Client: My target is a HIT domain-containing protein from Burkholderiales: MHMHIVPRYYVQSTEDHEFLRADGEGGVDYAPLIVNASPFTSPEAAADAVQDHCGGQGVVFRCYELEGS

The starting binder is an antibody Fv: VH: QVQLVQSGAEVKKPGASVKVSCKASGYTFTDSKIHWVRQAPGQGLEWMGRIYPKNGETKYAPRLQDRVTMTRDTSTSTVYMELSSLRSEDTAVYYCARNDLDTDMAYWGQGTTVTVSS VL: DVVMTQSPLSLPVTLGQPASISCKSSQSLVGDFDITYLHWFQQRPGQSPRRLIYKVSNRDSGVPDRFSGSGSGTDFTLKISRVEAEDVGVYYCMQSAHHPLTFGQGTRLEIK

This is the structural model for those sequences.
């Protein structure tokens, strides 16, 4: 197994300060803490999510995480 | 080890109701959604709905939403599925199934046969 | 409702030969976070269903590596590299990206 560092993108609403996460059913739920949020794999998808789920009122955080290949 | 143990077989007349139980063990009961899936004889699988035991929230298949009720008892780690106004086409094996994390139906109960006949 | 169409519906296979099952959805199964909610289940004769593969290609613990899943969007495939006698049963794909959750019709695998 080969581990490498990849970028991941998290979205927080600026309205209620909650983070977007997967709801396990194909859609979006909300979590108060970033440790419980779900990552987007591209900045474009995260930006779209700000529009789609935060009404344009959100911020995108880029984090770097280990992933095995 | 995760186990889902269901109540025993039922024979019902048309118009009656049935309530099937599913007792969970081997994991934290409130952490995972539990689904109900049925299978008529010789047929495929039909999703009926699911319950989230943490808060009791339910989603039901639209075809059944007027007749199905799912509940849970956190003190006994048990979920229940009640189907009312039974018809002969409700004859099936009824399964409960548990998610693991965010993925569906990892573990299944043994099934409960419900026979609806006059 | 999302329609899940499996092919073939009946699949006779010689022991030791490969098998391939197609599952096509009427809508994309890609949800938010780039997660594709397509899963495969096996039901052996007289038994409850068992999950084999989740999220397209992830094998469940205890599932032999001769089983593999692939696909994207609306087109998915389950492959068995070398069929064994214990593989007899019905295989279902299932989507959980859209309400209500829906299964394919099932593919009956049997040894010829």
């Amino acid at each position: 197994m080969h581990m490498h560092i990849v970028p991941r993108y998290y979205v927080q609403s600026t309205e209620d300060h909650e983070f977007l996460r997967a709801d396990g059913e194909g859609g979006v739920d909300y979590a108060p803490l970033i440790v419980n949020a779900s990552p987007f794999t591209s900045p474009e998808a995260a930006a779209d999510a700000v529009q789609d789920h935060c009404g344009g009122q959100g911020v995108v955080f880029r984090c770097y995480e280990l992933e095995g290949s | 080890q995760v186990q889902l143990v269901q109540s025993g077989a039922e024979v019902k007349k048309p118009g009656a109701s049935v309530k099937v139980s599913c007792k969970a063990s081997g994991y934290t009961f409130t952490d995972s959604k539990i689904h109900w899936v049925r299978q008529a004889p010789g047929q495929g699988l039909e999703w009926m709905g699911r319950i989230y035991p943490k808060n009791g929230e339910t989603k039901y298949a639209p075809r059944l939403q007027d007749r199905v009720t799912m509940t849970r008892d956190t003190s006994t780690s048990t979920v229940y599925m009640e189907l009312s106004s039974l018809r002969s086409e409700d004859t099936a094996v009824y399964y409960c199934a548990r998610n693991d994390l965010d993925t569906d139906m990892a573990y299944w109960g043994q099934g409960t046969t419900v026979t609806v006949s006059s | 409702d999302v329609v899940m169409t499996q092919s073939p519906l009946s699949l006779p296979v010689t022991l030791g030969q490969p098998a391939s099952i197609s599952c096509k959805s009427s809508q994309s199964l890609v949800g938010d976070f780039d997660i594709t909610y397509l899963h495969w289940f096996q039901q052996r004769p007289g038994q409850s269903p068992r999950r084999l593969i989740y999220k397209v290609s992830n094998r469940d613990s205890g599932v032999p590596d001769r089983f593999s899943g692939s696909g994207s969007g609306t087109d998915f495939t389950l492959k068995i590299s070398r069929v064994e006698a214990e593989d007899v049963g019905v295989y279902y794909c299932m989507q959980s990206a859209h309400h209500p959750l829906t299964f394919g019709q099932g593919t009956r695998l049997e040894i010829k």

Where do they meet?

Consultant: Around the target's D23–G27 loop, its flanking strands and a second loop at S38–F40. Heavy-chain K33, R50 and K59 form salt bridges with target E25, while light-chain D32, F33 and Y37, in CDR-L1, supply the packing. Numbering is sequential along each chain. All the structures and outcomes here are computational predictions, not measurements.

Client: How's binding affected by heavy-chain D104→L?

Consultant: It isn't, really, in the prediction, so the parent stays. Aspartate and leucine both just graze target G24 from CDR-H3. The salt bridge from heavy-chain K33 to target E25 disappears at no evident net cost.

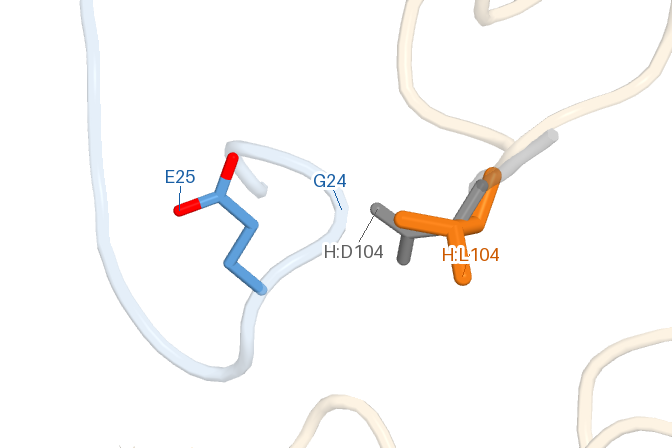
Heavy-chain D104→L near target G24 and E25, with the old binder laid onto the new pose, the old side chain gray, the new one orange and target residues blue. Only one of the repeated predictions is pictured each time, with dashes for its possible hydrogen bonds; only those that persist from model to model count as bonds in the text.

Client: Is heavy-chain K33→Y a help, a hindrance, or neither?

Consultant: A major predicted hindrance. This CDR-H1 lysine hydrogen-bonds to the backbone of target D23 and pairs with target E25. With a bulky, neutral tyrosine there, the antibody has no reliable pose.

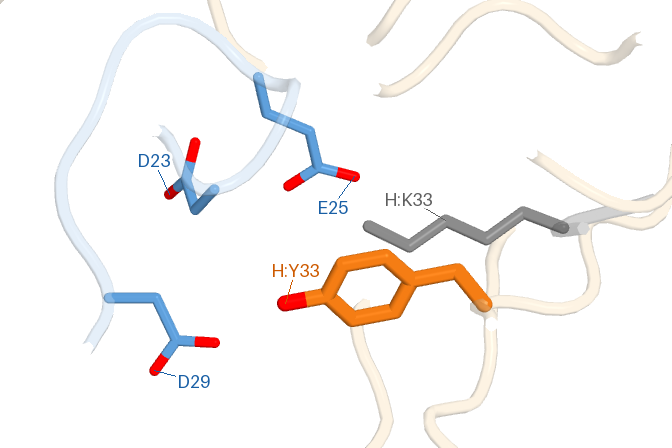
Heavy-chain K33→Y with target D23, E25 and D29.

Client: What does heavy-chain D104→N / light-chain S96→K do to the strength of the complex?

Consultant: It's predicted to weaken it greatly. Both original residues skim the target loop, the aspartate at G24 and the CDR-L3 serine along G24–G26. The mutant can't be placed with confidence. A long lysine might crowd that loop, but the two effects can't be separated.

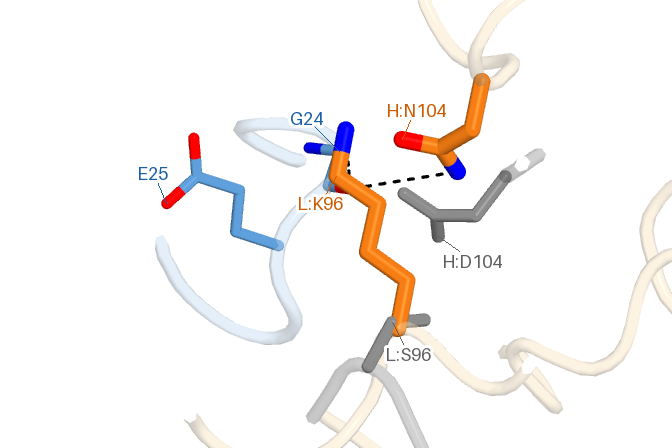
Heavy-chain D104→N / light-chain S96→K with target G24 and E25.

Client: Quick check on heavy-chain K33→N: gain, loss, or wash?

Consultant: A large computed loss, with no dependable pose. Asparagine can hydrogen-bond, but presumably lacks the reach and charge that lysine offers target D23 and E25.

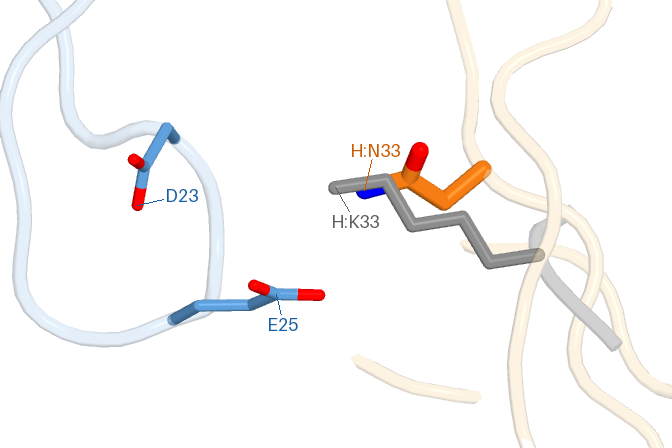
Heavy-chain K33→N with target D23 and E25.

Client: Is binding lost with light-chain D32→A?

Consultant: No, predicted binding improves. The backbone hydrogen bond to target G26 survives, while packing shifts from target V28 to G27. Light-chain F33 also leaves target V28. A small, uncharged side chain may sit more comfortably against this glycine-rich loop. This mutant becomes the parent.

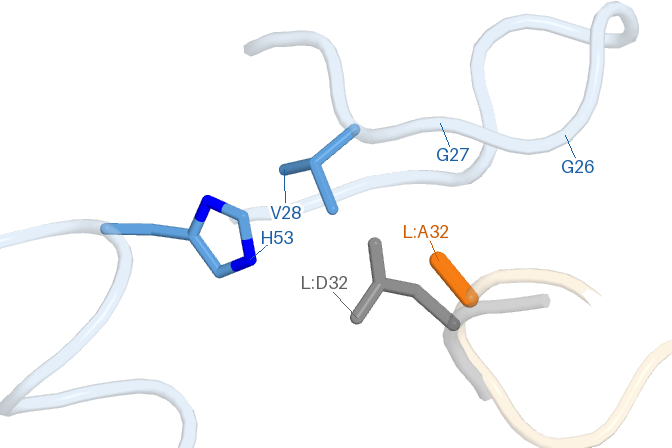
Light-chain D32→A with target G26, G27, V28 and H53.

Client: Is binding worse or better with heavy-chain K33→H?

Consultant: Far worse, as modelled. Histidine gives up lysine's bonds to target D23 and E25 and only brushes target R21, D23 and D29. New contacts don't compensate: heavy-chain D102 hydrogen-bonds to target S38, heavy-chain D104 rests against target G24, and light-chain S96 makes a backbone hydrogen bond with target E25.

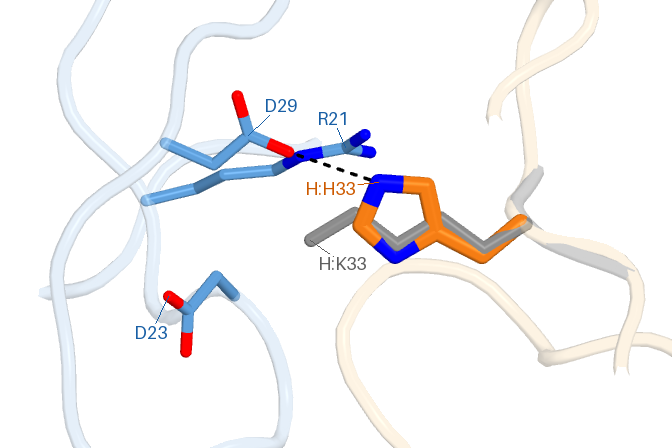
Heavy-chain K33→H with target R21, D23 and D29, the old binder laid onto the new pose.

Client: How's binding affected by light-chain A32→D / S96→T?

Consultant: Negatively, by prediction. Threonine hydrogen-bonds to the target backbone at G24 and G26. The restored aspartate trades target G27 for V28, which light-chain F33 also regains, and loses the backbone bond to target G26. Undoing the helpful alanine may explain the decline, leaving threonine's own effect unknown.

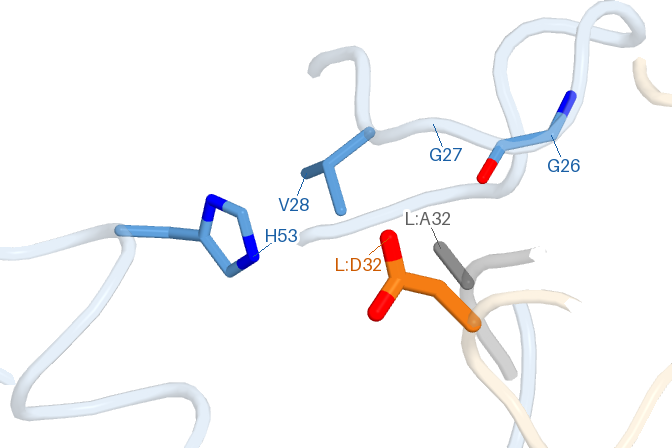
Light-chain A32→D with target G26, G27, V28 and H53.

Client: Your verdict on light-chain Y37→Q: a help, a hindrance, or neither?

Consultant: Neither, really, as computed, so the parent keeps its tyrosine. The ring lies against target G24 and G26, whereas glutamine meets only G24. Light-chain S96 gains hydrogen bonds to both glycines' backbones, perhaps offsetting the lost packing.

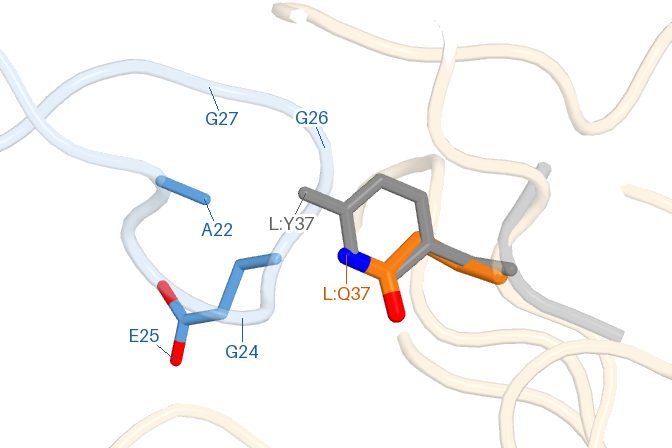
Light-chain Y37→Q with target A22 and G24–G27.

Client: What does light-chain F33→W do to the strength of the complex?

Consultant: It weakens it sharply in the prediction. Phenylalanine nestles among target L20, R21, A22, S38 and F40, and tryptophan yields no trustworthy pose. Being aromatic isn't enough, which suggests that ring size and shape matter.

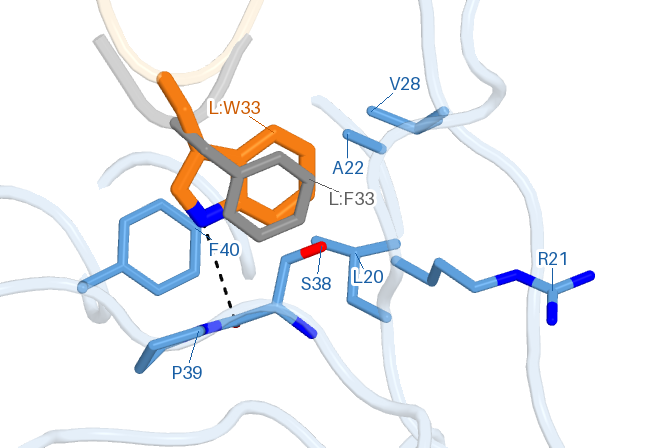
Light-chain F33→W with target L20–A22, V28 and S38–F40.

Client: Heavy-chain R50→K: gain, loss, or wash?

Consultant: A predicted loss. Either residue forms a salt bridge from CDR-H2 to target E25, so the contacts don't explain it. Arginine's broad, flat charged group may hold the carboxylate with better geometry.

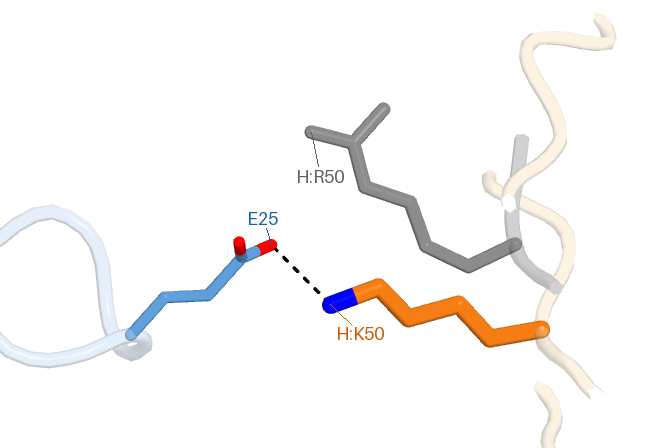
Heavy-chain R50→K with target E25.

Client: Is binding lost with light-chain F33→N / A97→Q?

Consultant: Yes, modelled binding declines steeply, and no convincing pose emerges. The phenylalanine spans the target's L20–A22 strand and S38–F40 loop, while the CDR-L3 alanine hardly meets target E25 and G26. Losing the ring is a plausible cause, though glutamine could contribute.

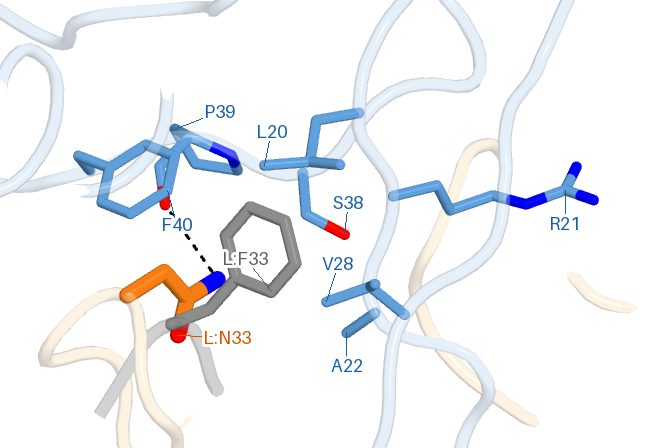
Light-chain F33→N with target L20–A22, V28 and S38–F40.

Client: Is binding worse or better with heavy-chain K33→V / R50→E?

Consultant: It's expected to be far worse, and the pose is uncertain. Two positive partners of target E25 are removed, and one becomes a negative charge that probably repels it. Neither substitution can be blamed alone.

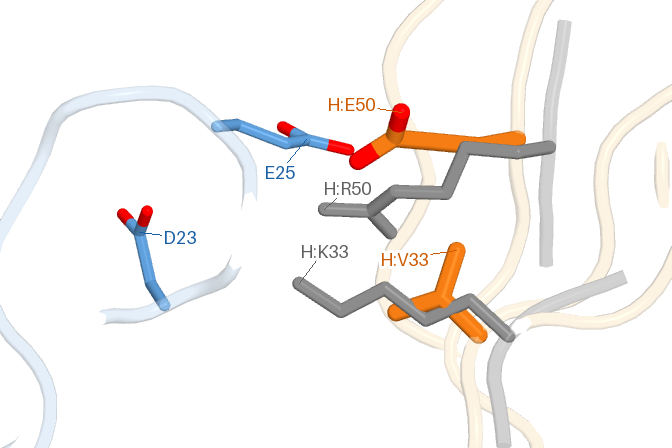
Heavy-chain K33→V / R50→E with target D23 and E25.

Client: How's binding affected by light-chain Y37→K / S96→N?

Consultant: Very negatively, as computed. In the parent, tyrosine covers target G24 and G26, and serine lightly touches the same loop. The mutant has no settled pose, so contacts can't show which substitution does the damage.

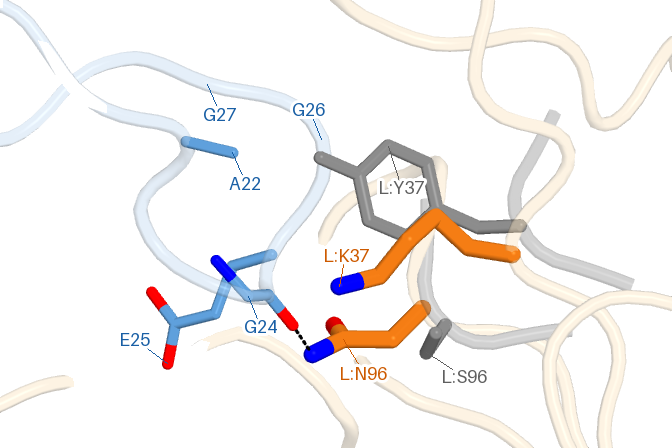
Light-chain Y37→K / S96→N with target A22 and G24–G27.

Client: With light-chain A32 now in the parent, is heavy-chain K33→N a help, a hindrance, or neither?

Consultant: Again a severe predicted hindrance. Without the lysine that engages target D23 and E25, the antibody still can't be placed reliably. The light-chain alanine doesn't rescue it.

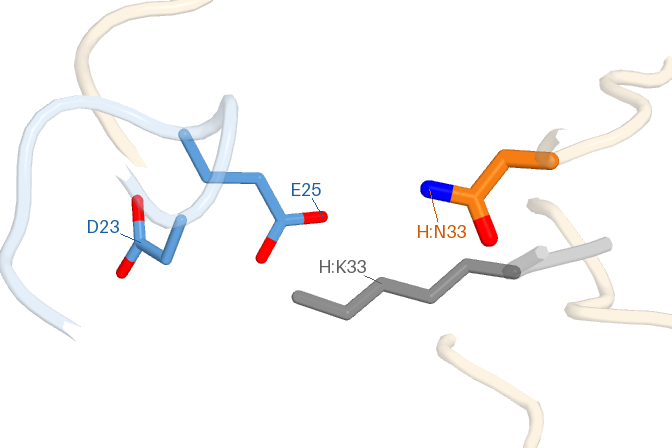
Heavy-chain K33→N beside target D23 and E25.

Client: What does heavy-chain R50→T do to the strength of the complex?

Consultant: It weakens the modelled complex. Short, neutral threonine loses the salt bridge to target E25 and finds no lasting contact. Heavy-chain K33 also loses its hydrogen bond to target D23. Light-chain H99 comes to rest on target E25, apparently without making up the difference.

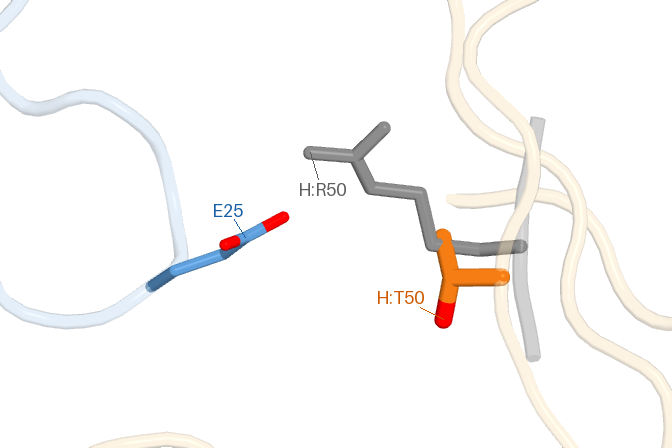
Heavy-chain R50→T with target E25.

Client: Quick check on light-chain Y37→A: gain, loss, or wash?

Consultant: A computed loss. Alanine keeps none of tyrosine's packing against target G24 and G26, although light-chain S96 gains a backbone hydrogen bond to the latter. Since glutamine reaches target G24 and is tolerated, alanine is probably too short.

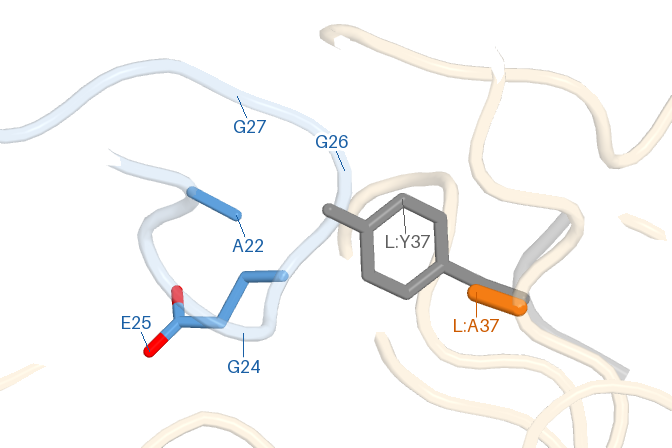
Light-chain Y37→A with target A22 and G24–G27.

Client: Is binding lost with light-chain Y37→E?

Consultant: No, it's predicted to improve, and this mutant becomes the parent. Glutamate lets go of target G26 but stays against G24, whose backbone gains a hydrogen bond from light-chain S96. The glutamine mutant has those contacts too, so they don't explain the advantage. The negative charge may matter, though no salt bridge to the target appears.

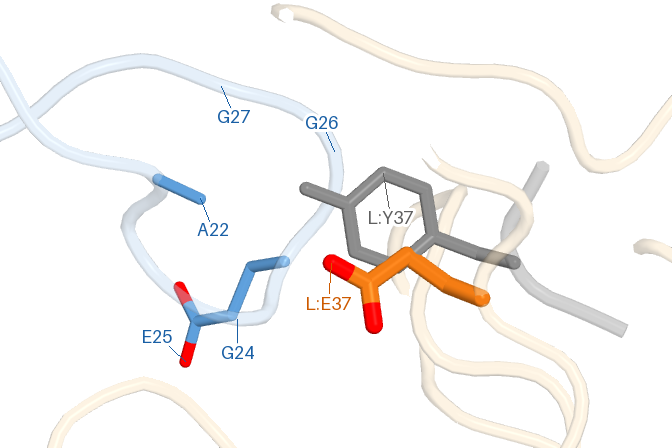
Light-chain Y37→E with target A22 and G24–G27.

Client: Is binding worse or better with heavy-chain Y52→N / D104→I?

Consultant: Better, in the prediction, and both substitutions are kept. In CDR-H2, tyrosine's hydrogen bond to target R21 goes, and asparagine makes no persistent contact. The aspartate, which in this parent sits against target G24, gives way to an isoleucine that only grazes target G24 and E25. Heavy-chain K33 also loses its bonds to target D23 and E25. These losses don't explain the improvement, and neither substitution can take sole credit.

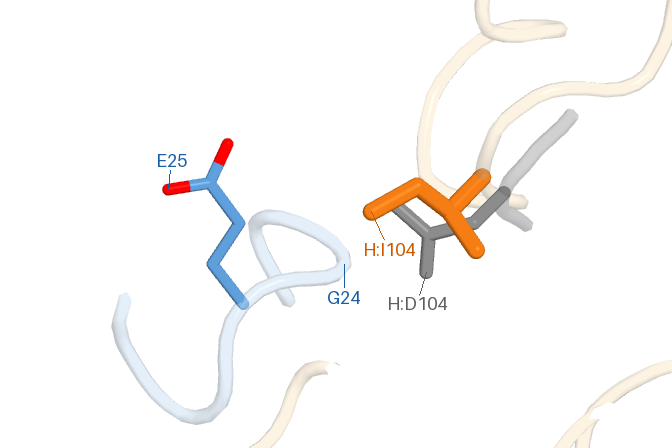
Heavy-chain D104→I with target G24 and E25.

Client: Which design comes out best overall?

Consultant: The one carrying heavy-chain Y52→N / D104→I and light-chain D32→A / Y37→E. Its predicted binding is far better than the starting design's, and its interface is modelled with confidence. Its sequence is: VH: QVQLVQSGAEVKKPGASVKVSCKASGYTFTDSKIHWVRQAPGQGLEWMGRINPKNGETKYAPRLQDRVTMTRDTSTSTVYMELSSLRSEDTAVYYCARNDLDTIMAYWGQGTTVTVSS VL: DVVMTQSPLSLPVTLGQPASISCKSSQSLVGAFDITELHWFQQRPGQSPRRLIYKVSNRDSGVPDRFSGSGSGTDFTLKISRVEAEDVGVYYCMQSAHHPLTFGQGTRLEIK

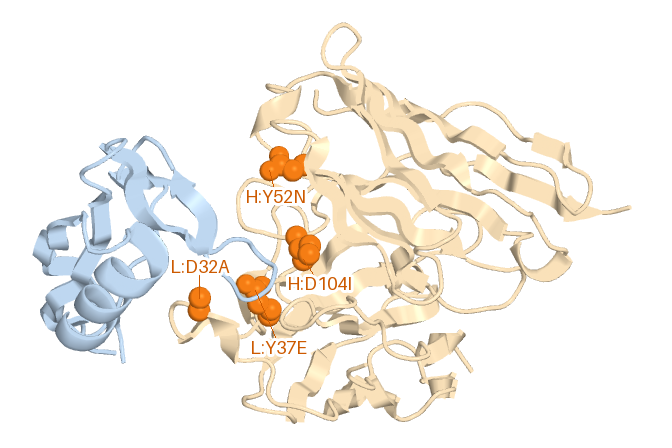
The whole final complex, with the target pale blue, the binder pale orange and side chains that differ from the start as orange spheres.

Client: So what does this target want from a binder?

Consultant: The predictions favor two anchors. One is phenylalanine at light-chain 33, lying across target L20–A22 and S38–F40. The other is arginine at heavy-chain 50, paired with target E25, where even lysine falls short.

Along the target's glycine-rich loop, they favor close packing and hydrogen bonds to the backbone. That means a small alanine at light-chain 32, beside target G26 and G27, and a side chain at light-chain 37 long enough to reach target G24, with glutamate ahead of tyrosine or glutamine. In the best design, light-chain S96 also bonds to the backbone of target G24, and heavy-chain D102 rests on target A22. Heavy-chain N52 and I104 are supported only as a pair.

The predictions also favor keeping heavy-chain K33. Every replacement tried fares far worse, although its bonds to the target are absent from the best design, so those bonds may not be the whole reason. They argue against tryptophan at light-chain 33, alanine at light-chain 37 and threonine at heavy-chain 50. Lysine at light-chain 37 or 96 is suspect as well, though each appears only alongside another substitution.